Target, an ADP-ribosylation factor from Unionidae: MGVTCSSKAAISVSTTKLILLGAKGSGKTRLLYSWLLGVSSLVDTISTESFNVEPVQTPDGINLLVWDISGDPSYRTKRRQFFHGTEGIVYIIDTSDPALMQEAKEDLVTILRDRDLLKVPLLLIANTRSSQGALDDYRLKKELNLKSVLRERRWDTVTIAAFDQKEVDTSLEKLQNLLKSTWVA

Starting nanobody: QVQLVESGGGLVQAGGSLRLSCAASGFTSNKYHAHWYRQAPGKEREWVAAIISDGGYTHYADSVKGRFTISRDNAKNTVYLQMNSLKPEDTAVYYCNVWYVDPGYTLLIYWGQGTQVTVSS

The predicted pose of the binder on its target:
Amino acid sequence: MGVTCSSKAAISVSTTKLILLGAKGSGKTRLLYSWLLGVSSLVDTISTESFNVEPVQTPDGINLLVWDISGDPSYRTKRRQFFHGTEGIVYIIDTSDPALMQEAKEDLVTILRDRDLLKVPLLLIANTRSSQGALDDYRLKKELNLKSVLRERRWDTVTIAAFDQKEVDTSLEKLQNLLKSTWVA
Amino acid sequence: QVQLVESGGGLVQAGGSLRLSCAASGFTSNKYHAHWYRQAPGKEREWVAAIISDGGYTHYADSVKGRFTISRDNAKNTVYLQMNSLKPEDTAVYYCNVWYVDPGYTLLIYWGQGTQVTVSS
Repeated sequence: MGVTCSSKAAISVSTTKLILLGAKGSGKTRLLYSWLLGVSSLVDTISTESFNVEPVQTPDGINLLVWDISGDPSYRTKRRQFFHGTEGIVYIIDTSDPALMQEAKEDLVTILRDRDLLKVPLLLIANTRSSQGALDDYRLKKELNLKSVLRERRWDTVTIAAFDQKEVDTSLEKLQNLLKSTWVA
Repeated sequence: QVQLVESGGGLVQAGGSLRLSCAASGFTSNKYHAHWYRQAPGKEREWVAAIISDGGYTHYADSVKGRFTISRDNAKNTVYLQMNSLKPEDTAVYYCNVWYVDPGYTLLIYWGQGTQVTVSS
């Protein structure tokens, strides 16, 4: 009788399921690969036609499995298949585009009603072109009615201006802290 | 079964070059992200370089930028680390590391056994 010891065998890693949502053109996929690579300035991506799934490790070593789901309106009827088992939501909004702001407002209401996403914590990321035009936190909350819309879940916000590296890093740190807050203390 | 086998390590004088290889076998696709790590005696393992699955983006630790180049040949399923202008501080065991999300959406992390690099002054 032999004990098989494979020194090259995979380590299967427990992961936290995250969905990454946002309208087409919101910067969603760029955010994903900025987190994965740890360098936002090197990333230039194209629109996601269906979905990407990528591993992301947080600063405290939490392994996320991130579903980056197409923001194309024609794909919205297909998104629900990815919601089961979700432990966190990241929603990214390009706040420099009023049409994207309105689209996000309507989409958030839809997402928050989904039974597979009830009580799932949400990080809202305000993506801007520059720090000069950034929508401040107070105005973002008022424009999206966040206090009312998110009243029954854990949530937080962060602004990223032109994919500034420190702000991208902060978004991942806020995400891990939000996720930890749902775990038994 | 998936296996990672590093090769190309050895003894080299400062200022010299080495090319490390990581032969990856058993993957059903080349859609994995690869890294090199290193560990000097008595120190914690440190990240050196990364390359994503399509080879389009690379990233390096500040200590090796401009001297080391990570690359991959997907036809050979092999990841490389070209190390130029080597310094005694680069002496370490170098490990290949792969992050793979399988078709069932399980994250699998693979490590090779490592290859020794020794840079003499």

The site on the target spans loop residues around A10 and V13, strands carrying V53, E54, P55 and W67, and a helical patch around L36 and L37. Numbering is sequential along each chain, with no antibody scheme. All structures and binding effects here are computed estimates that await experimental testing. Each variant is compared with the parent sequence, the best design so far.

## Variant 1

Binder Y110, in CDR3, rests against target A9 and A10. What does Y110N do?

Prediction: The modelled interface deteriorates sharply, and no reliable pose emerges. Small, polar asparagine probably cannot replace the ring's broad cover of these alanines.

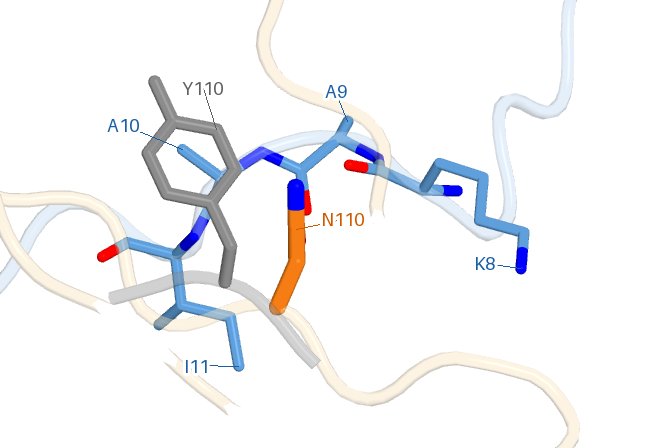
Y110N, overlaid on the parent's pose near target A9 and A10, with the old side chain gray, the new one orange and target residues blue. Throughout, dashed lines are the polar contacts of just the one model drawn; only those that persist from model to model count as bonds in the text.

## Variant 2

Binder L107, in CDR3, forms a backbone hydrogen bond with target V13 and packs against V13, T15, P55 and N63. How does L107Q fare?

Prediction: The modelled interface deteriorates severely, leaving the binder's placement uncertain. Burying an amide in this partly nonpolar pocket is likely costly.

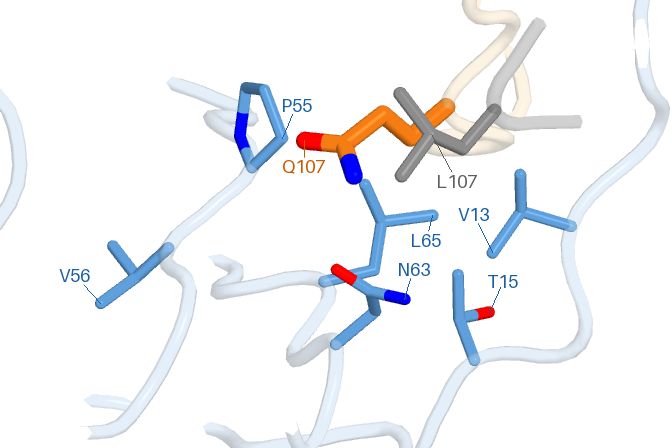
L107Q, overlaid on the parent's pose near target V13, T15, P55 and N63.

## Variant 3

Binder H33, in CDR1, touches target L36 and P55 and hydrogen-bonds to E54. In CDR3, V101 meets target P55 and L65, and Y110 meets A9 and A10. What follows from H33M, V101L and Y110A together?

Prediction: There is a large deterioration in the modelled interface, with no dependable pose. Losing a hydrogen bond and an aromatic ring could both matter, but the three effects cannot be separated.

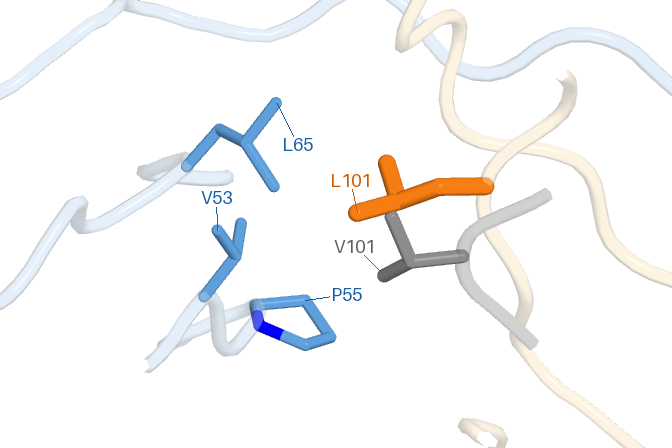
V101L beside target V53, P55 and L65.

## Variant 4

In CDR3, binder W99 lies against target P55 and Q57, V101 against P55 and L65, and L108 against A10 and S12. What happens with W99N, V101Y and L108I?

Prediction: The modelled interface deteriorates greatly, and the pose is unresolved. Shrinking one side chain and enlarging another may spoil the fit around target P55, though no single change can be blamed.

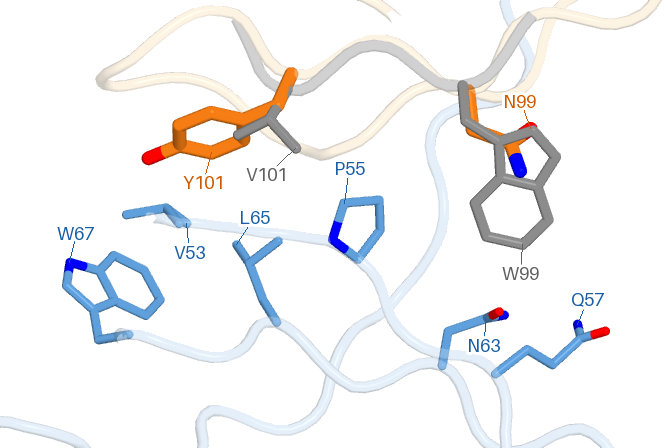
V101Y and W99N, overlaid on the parent's pose near target P55, Q57 and L65.

## Variant 5

Binder Y57, in CDR2, contacts target L37, L42 and V43 and hydrogen-bonds to the D44 backbone. What is the effect of Y57L?

Prediction: The modelled interface improves, and Y57L joins the parent sequence. Leucine keeps target L37 and V43 and gains Y33, giving up L42 and the hydrogen bond. Elsewhere, binder Y110 loses target A9. A compact nonpolar side chain may fit the helical patch better.

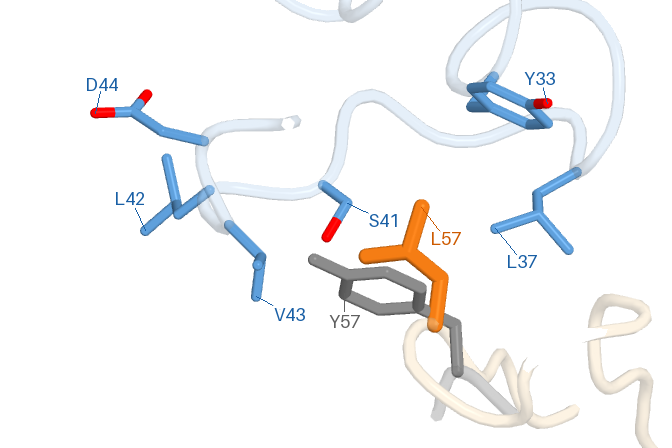
Y57L among target Y33, L37, V43 and D44.

## Variant 6

Binder Y110 now packs only on target A10. How does Y110N behave in this parent sequence?

Prediction: Again the modelled interface deteriorates sharply. Asparagine makes no lasting contact, the pose shifts, and binder L57 and H59 lose target V43 and V39, respectively. The tyrosine seems to help position the whole nanobody.

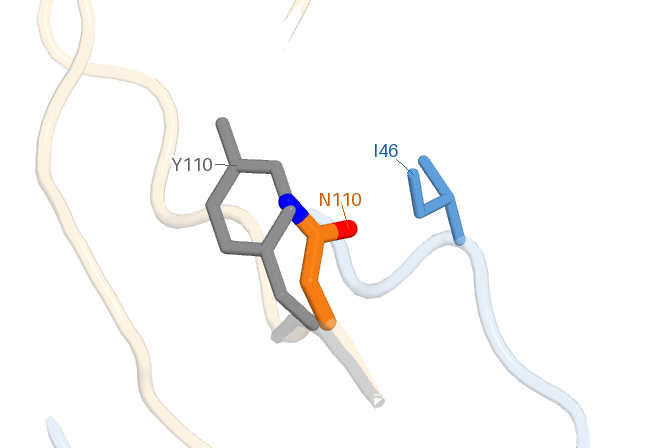
Y110N, with the parent overlaid on the variant's pose and target I46 drawn.

## Variant 7

Binder I109, in CDR3, pairs its backbone with target I11 and packs against V13. What does I109Y bring?

Prediction: The modelled interface deteriorates. Tyrosine retains both contacts and adds a hydrogen bond to target N63, while binder Q113 loses target K8. These contacts offer no clear explanation, but branched isoleucine may better suit strand-like pairing.

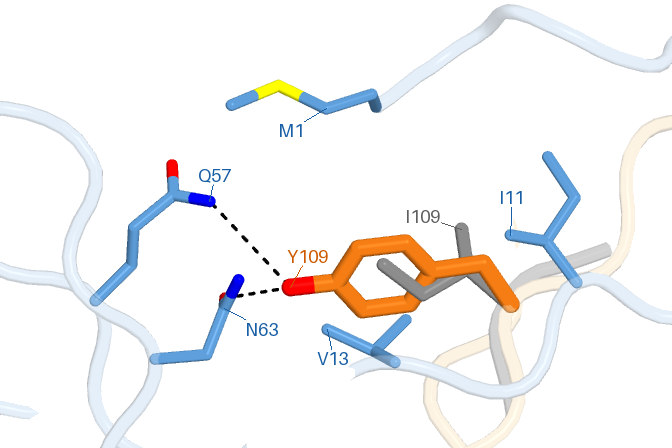
I109Y near target I11, V13 and N63.

## Variant 8

Binder H33 sits against target L36 and P55 and hydrogen-bonds to E54. What does H33M do alone?

Prediction: A large deterioration of the modelled interface follows, without a trustworthy pose. Methionine can pack but cannot replace histidine's bond to the carboxylate, a likely cause. This change may also have sufficed to undermine variant 3.

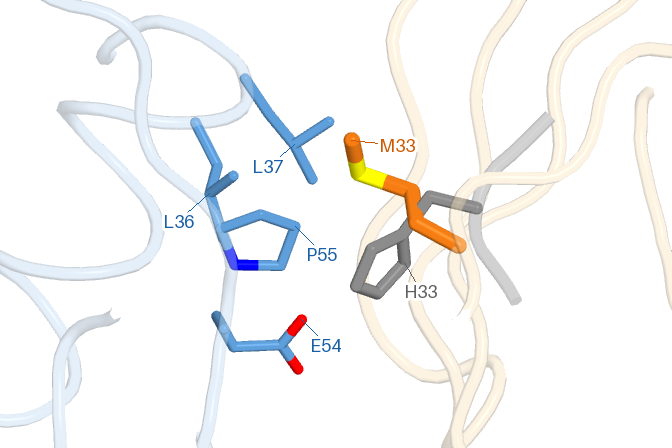
H33M near target L36, E54 and P55.

## Variant 9

Binder Y105, in CDR3, leans on target V53 and W67. How does Y105L compare?

Prediction: The modelled interface deteriorates substantially. Leucine reaches the same partners, although binder Q113 loses target K8. The contacts alone do not explain this; a flat ring may complement the target's tryptophan better.

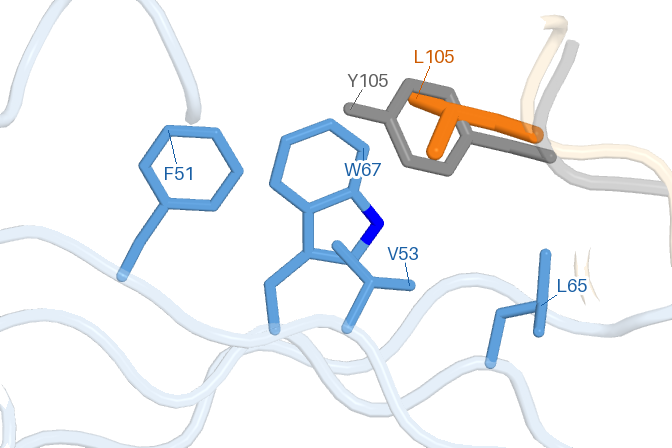
Y105L beside target V53 and W67.

## Variant 10

Binder A50, in CDR2, grazes target L37. L108 packs on target A10 and S12, while I109 bonds to the I11 backbone and touches V13. What results from A50G, L108S and I109L?

Prediction: The modelled interface deteriorates heavily. Binder G50 has no persistent contact, S108 only brushes target A10, I11 and S12, and L109 keeps isoleucine's contacts. Binder H33 and H59 also lose target L36 and V39, respectively. Packing may loosen overall, but individual contributions are unclear.

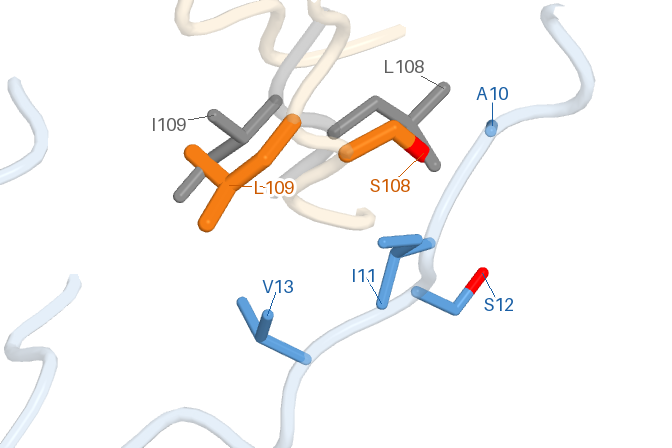
I109L and L108S along target A10, I11, S12 and V13.

## Variant 11

Binder S29, in CDR1, has no consistent target contact. What does S29D do?

Prediction: The modelled interface improves, so S29D is carried forward. Aspartate makes no consistent contact either, and binder Q113 loses target K8. The contacts leave the gain unexplained; an effect on loop shape or overall charge is possible.

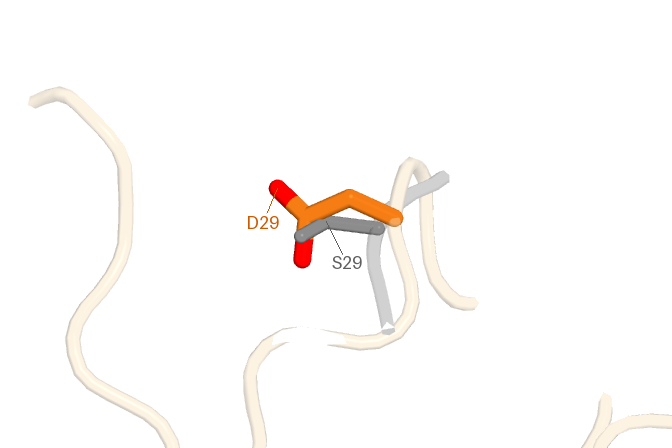
S29D, with no target residue close enough to draw.

## Variant 12

In CDR2, binder A50 skims target L37, and H59 touches L37 and V39. Binder Y110 rests on target A10. How do A50L, H59K and Y110N fare together?

Prediction: The modelled interface deteriorates steeply. Binder L50 and K59 pack on target L37, N110 touches A10 and hydrogen-bonds to the K8 backbone, and Q113 regains K8. However, binder H33, W99 and V101 lose target L36, Q57 and P55, respectively. Given its earlier results alone, Y110N is the likeliest cause.

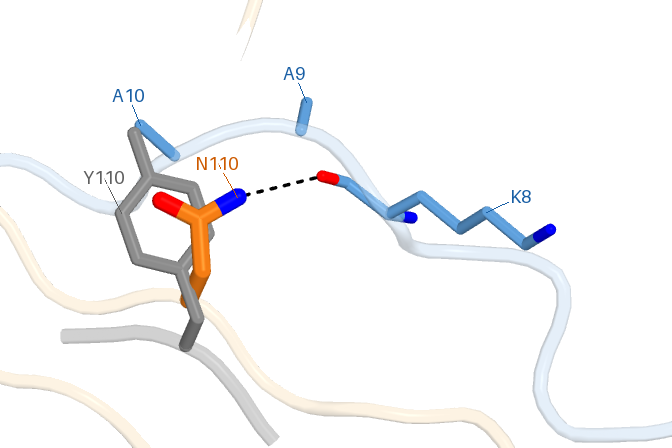
Y110N near target K8, A9 and A10.

## Variant 13

Binder A50 lightly touches target L37, H59 meets L37 and V39, and G55, also in CDR2, has no stable contact. What comes of A50L, G55K and H59K?

Prediction: The modelled interface improves, and all three changes enter the parent sequence. Binder K55 forms a salt bridge with target E54 and both packs against and hydrogen-bonds to Y33. Binder L50 grazes target L36 and L37, K59 keeps only L37, and I52 gains Y33 and L36.

These gains apparently outweigh binder L107 losing target N63 and binder D54 approaching the like-charged target E54. Lysine's long, positively charged side chain plausibly suits the target's Y33 and E54, but G55K is never tested alone.

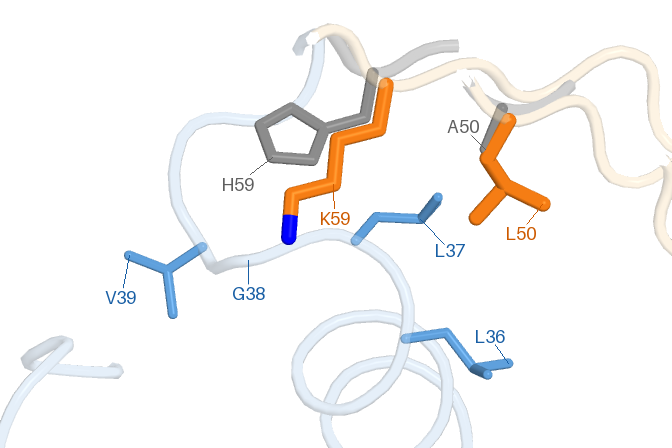
H59K and A50L near target L36, L37 and V39.

## Variant 14

Binder L108 lies against target A10 and S12. What does L108S do alone?

Prediction: The modelled interface is essentially unchanged, and the parent sequence stands. Serine brushes target A10, I11 and S12, while binder Q113 gains target S6. Leucine's bulk seems dispensable here, hinting that variant 10 suffered from its other changes or their combination.

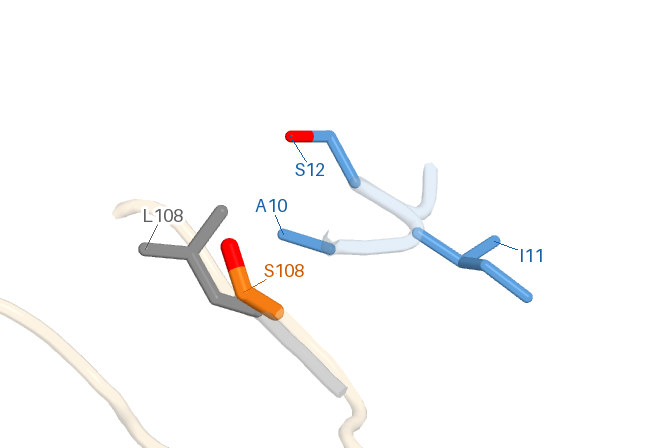
L108S beside target A10, I11 and S12.

## Variant 15

Binder V101 packs against target P55 and L65. What is the effect of V101T?

Prediction: The modelled interface holds about steady, and valine is retained. Threonine touches the same residues more lightly, its similar size and branching probably preserving the fit.

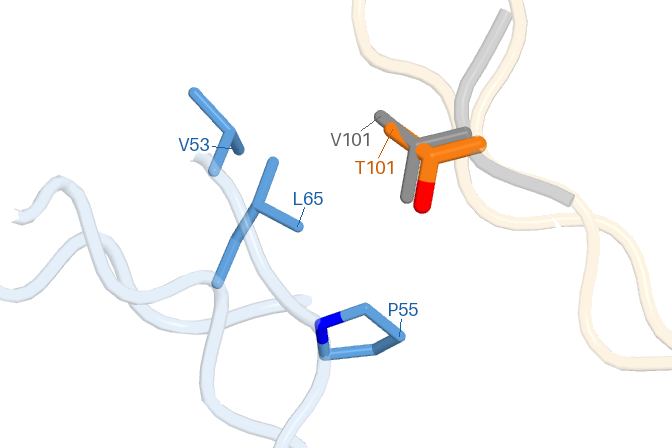
V101T near target P55 and L65.

## What this target wants

The best design is variant 13, carrying S29D, A50L, G55K, Y57L and H59K, with a predicted interface that is confident and far better than the starting one.

Final sequence: QVQLVESGGGLVQAGGSLRLSCAASGFTDNKYHAHWYRQAPGKEREWVALIISDKGLTKYADSVKGRFTISRDNAKNTVYLQMNSLKPEDTAVYYCNVWYVDPGYTLLIYWGQGTQVTVSS

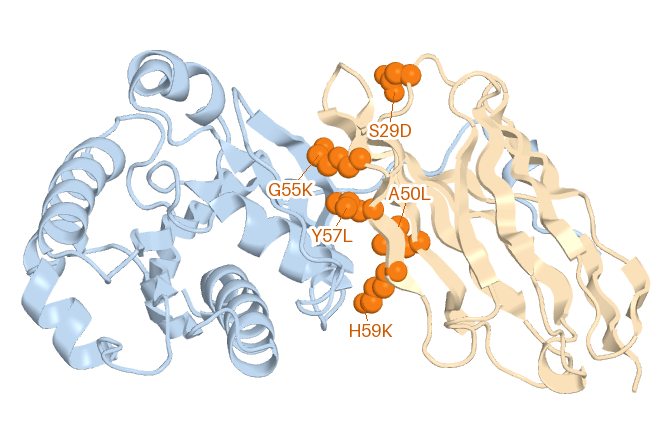
The final complex, with the target pale blue, the binder pale orange and side chains that differ from the start as orange spheres.

In CDR3, the predictions favor binder L107 and I109, whose backbones pair with target V13 and I11 while their nonpolar side chains pack nearby. They also favor aromatic rings at binder 105, against target W67, and 110, against A10. Binder W99 covers target P55 and Q57, though its importance is not isolated. Binder 101 accepts valine or threonine, and 108 leucine or serine.

Around the target's helical patch and E54, the predictions favor hydrogen-bonding histidine at binder 33, leucine at 57, and L50, K55 and K59 as a group. Binder D29 is preferred for unclear reasons.

The models argue against polar amides at binder 107 or 110, methionine at 33, leucine at 105 and tyrosine at 109, where even an added hydrogen bond accompanies a poorer predicted interface.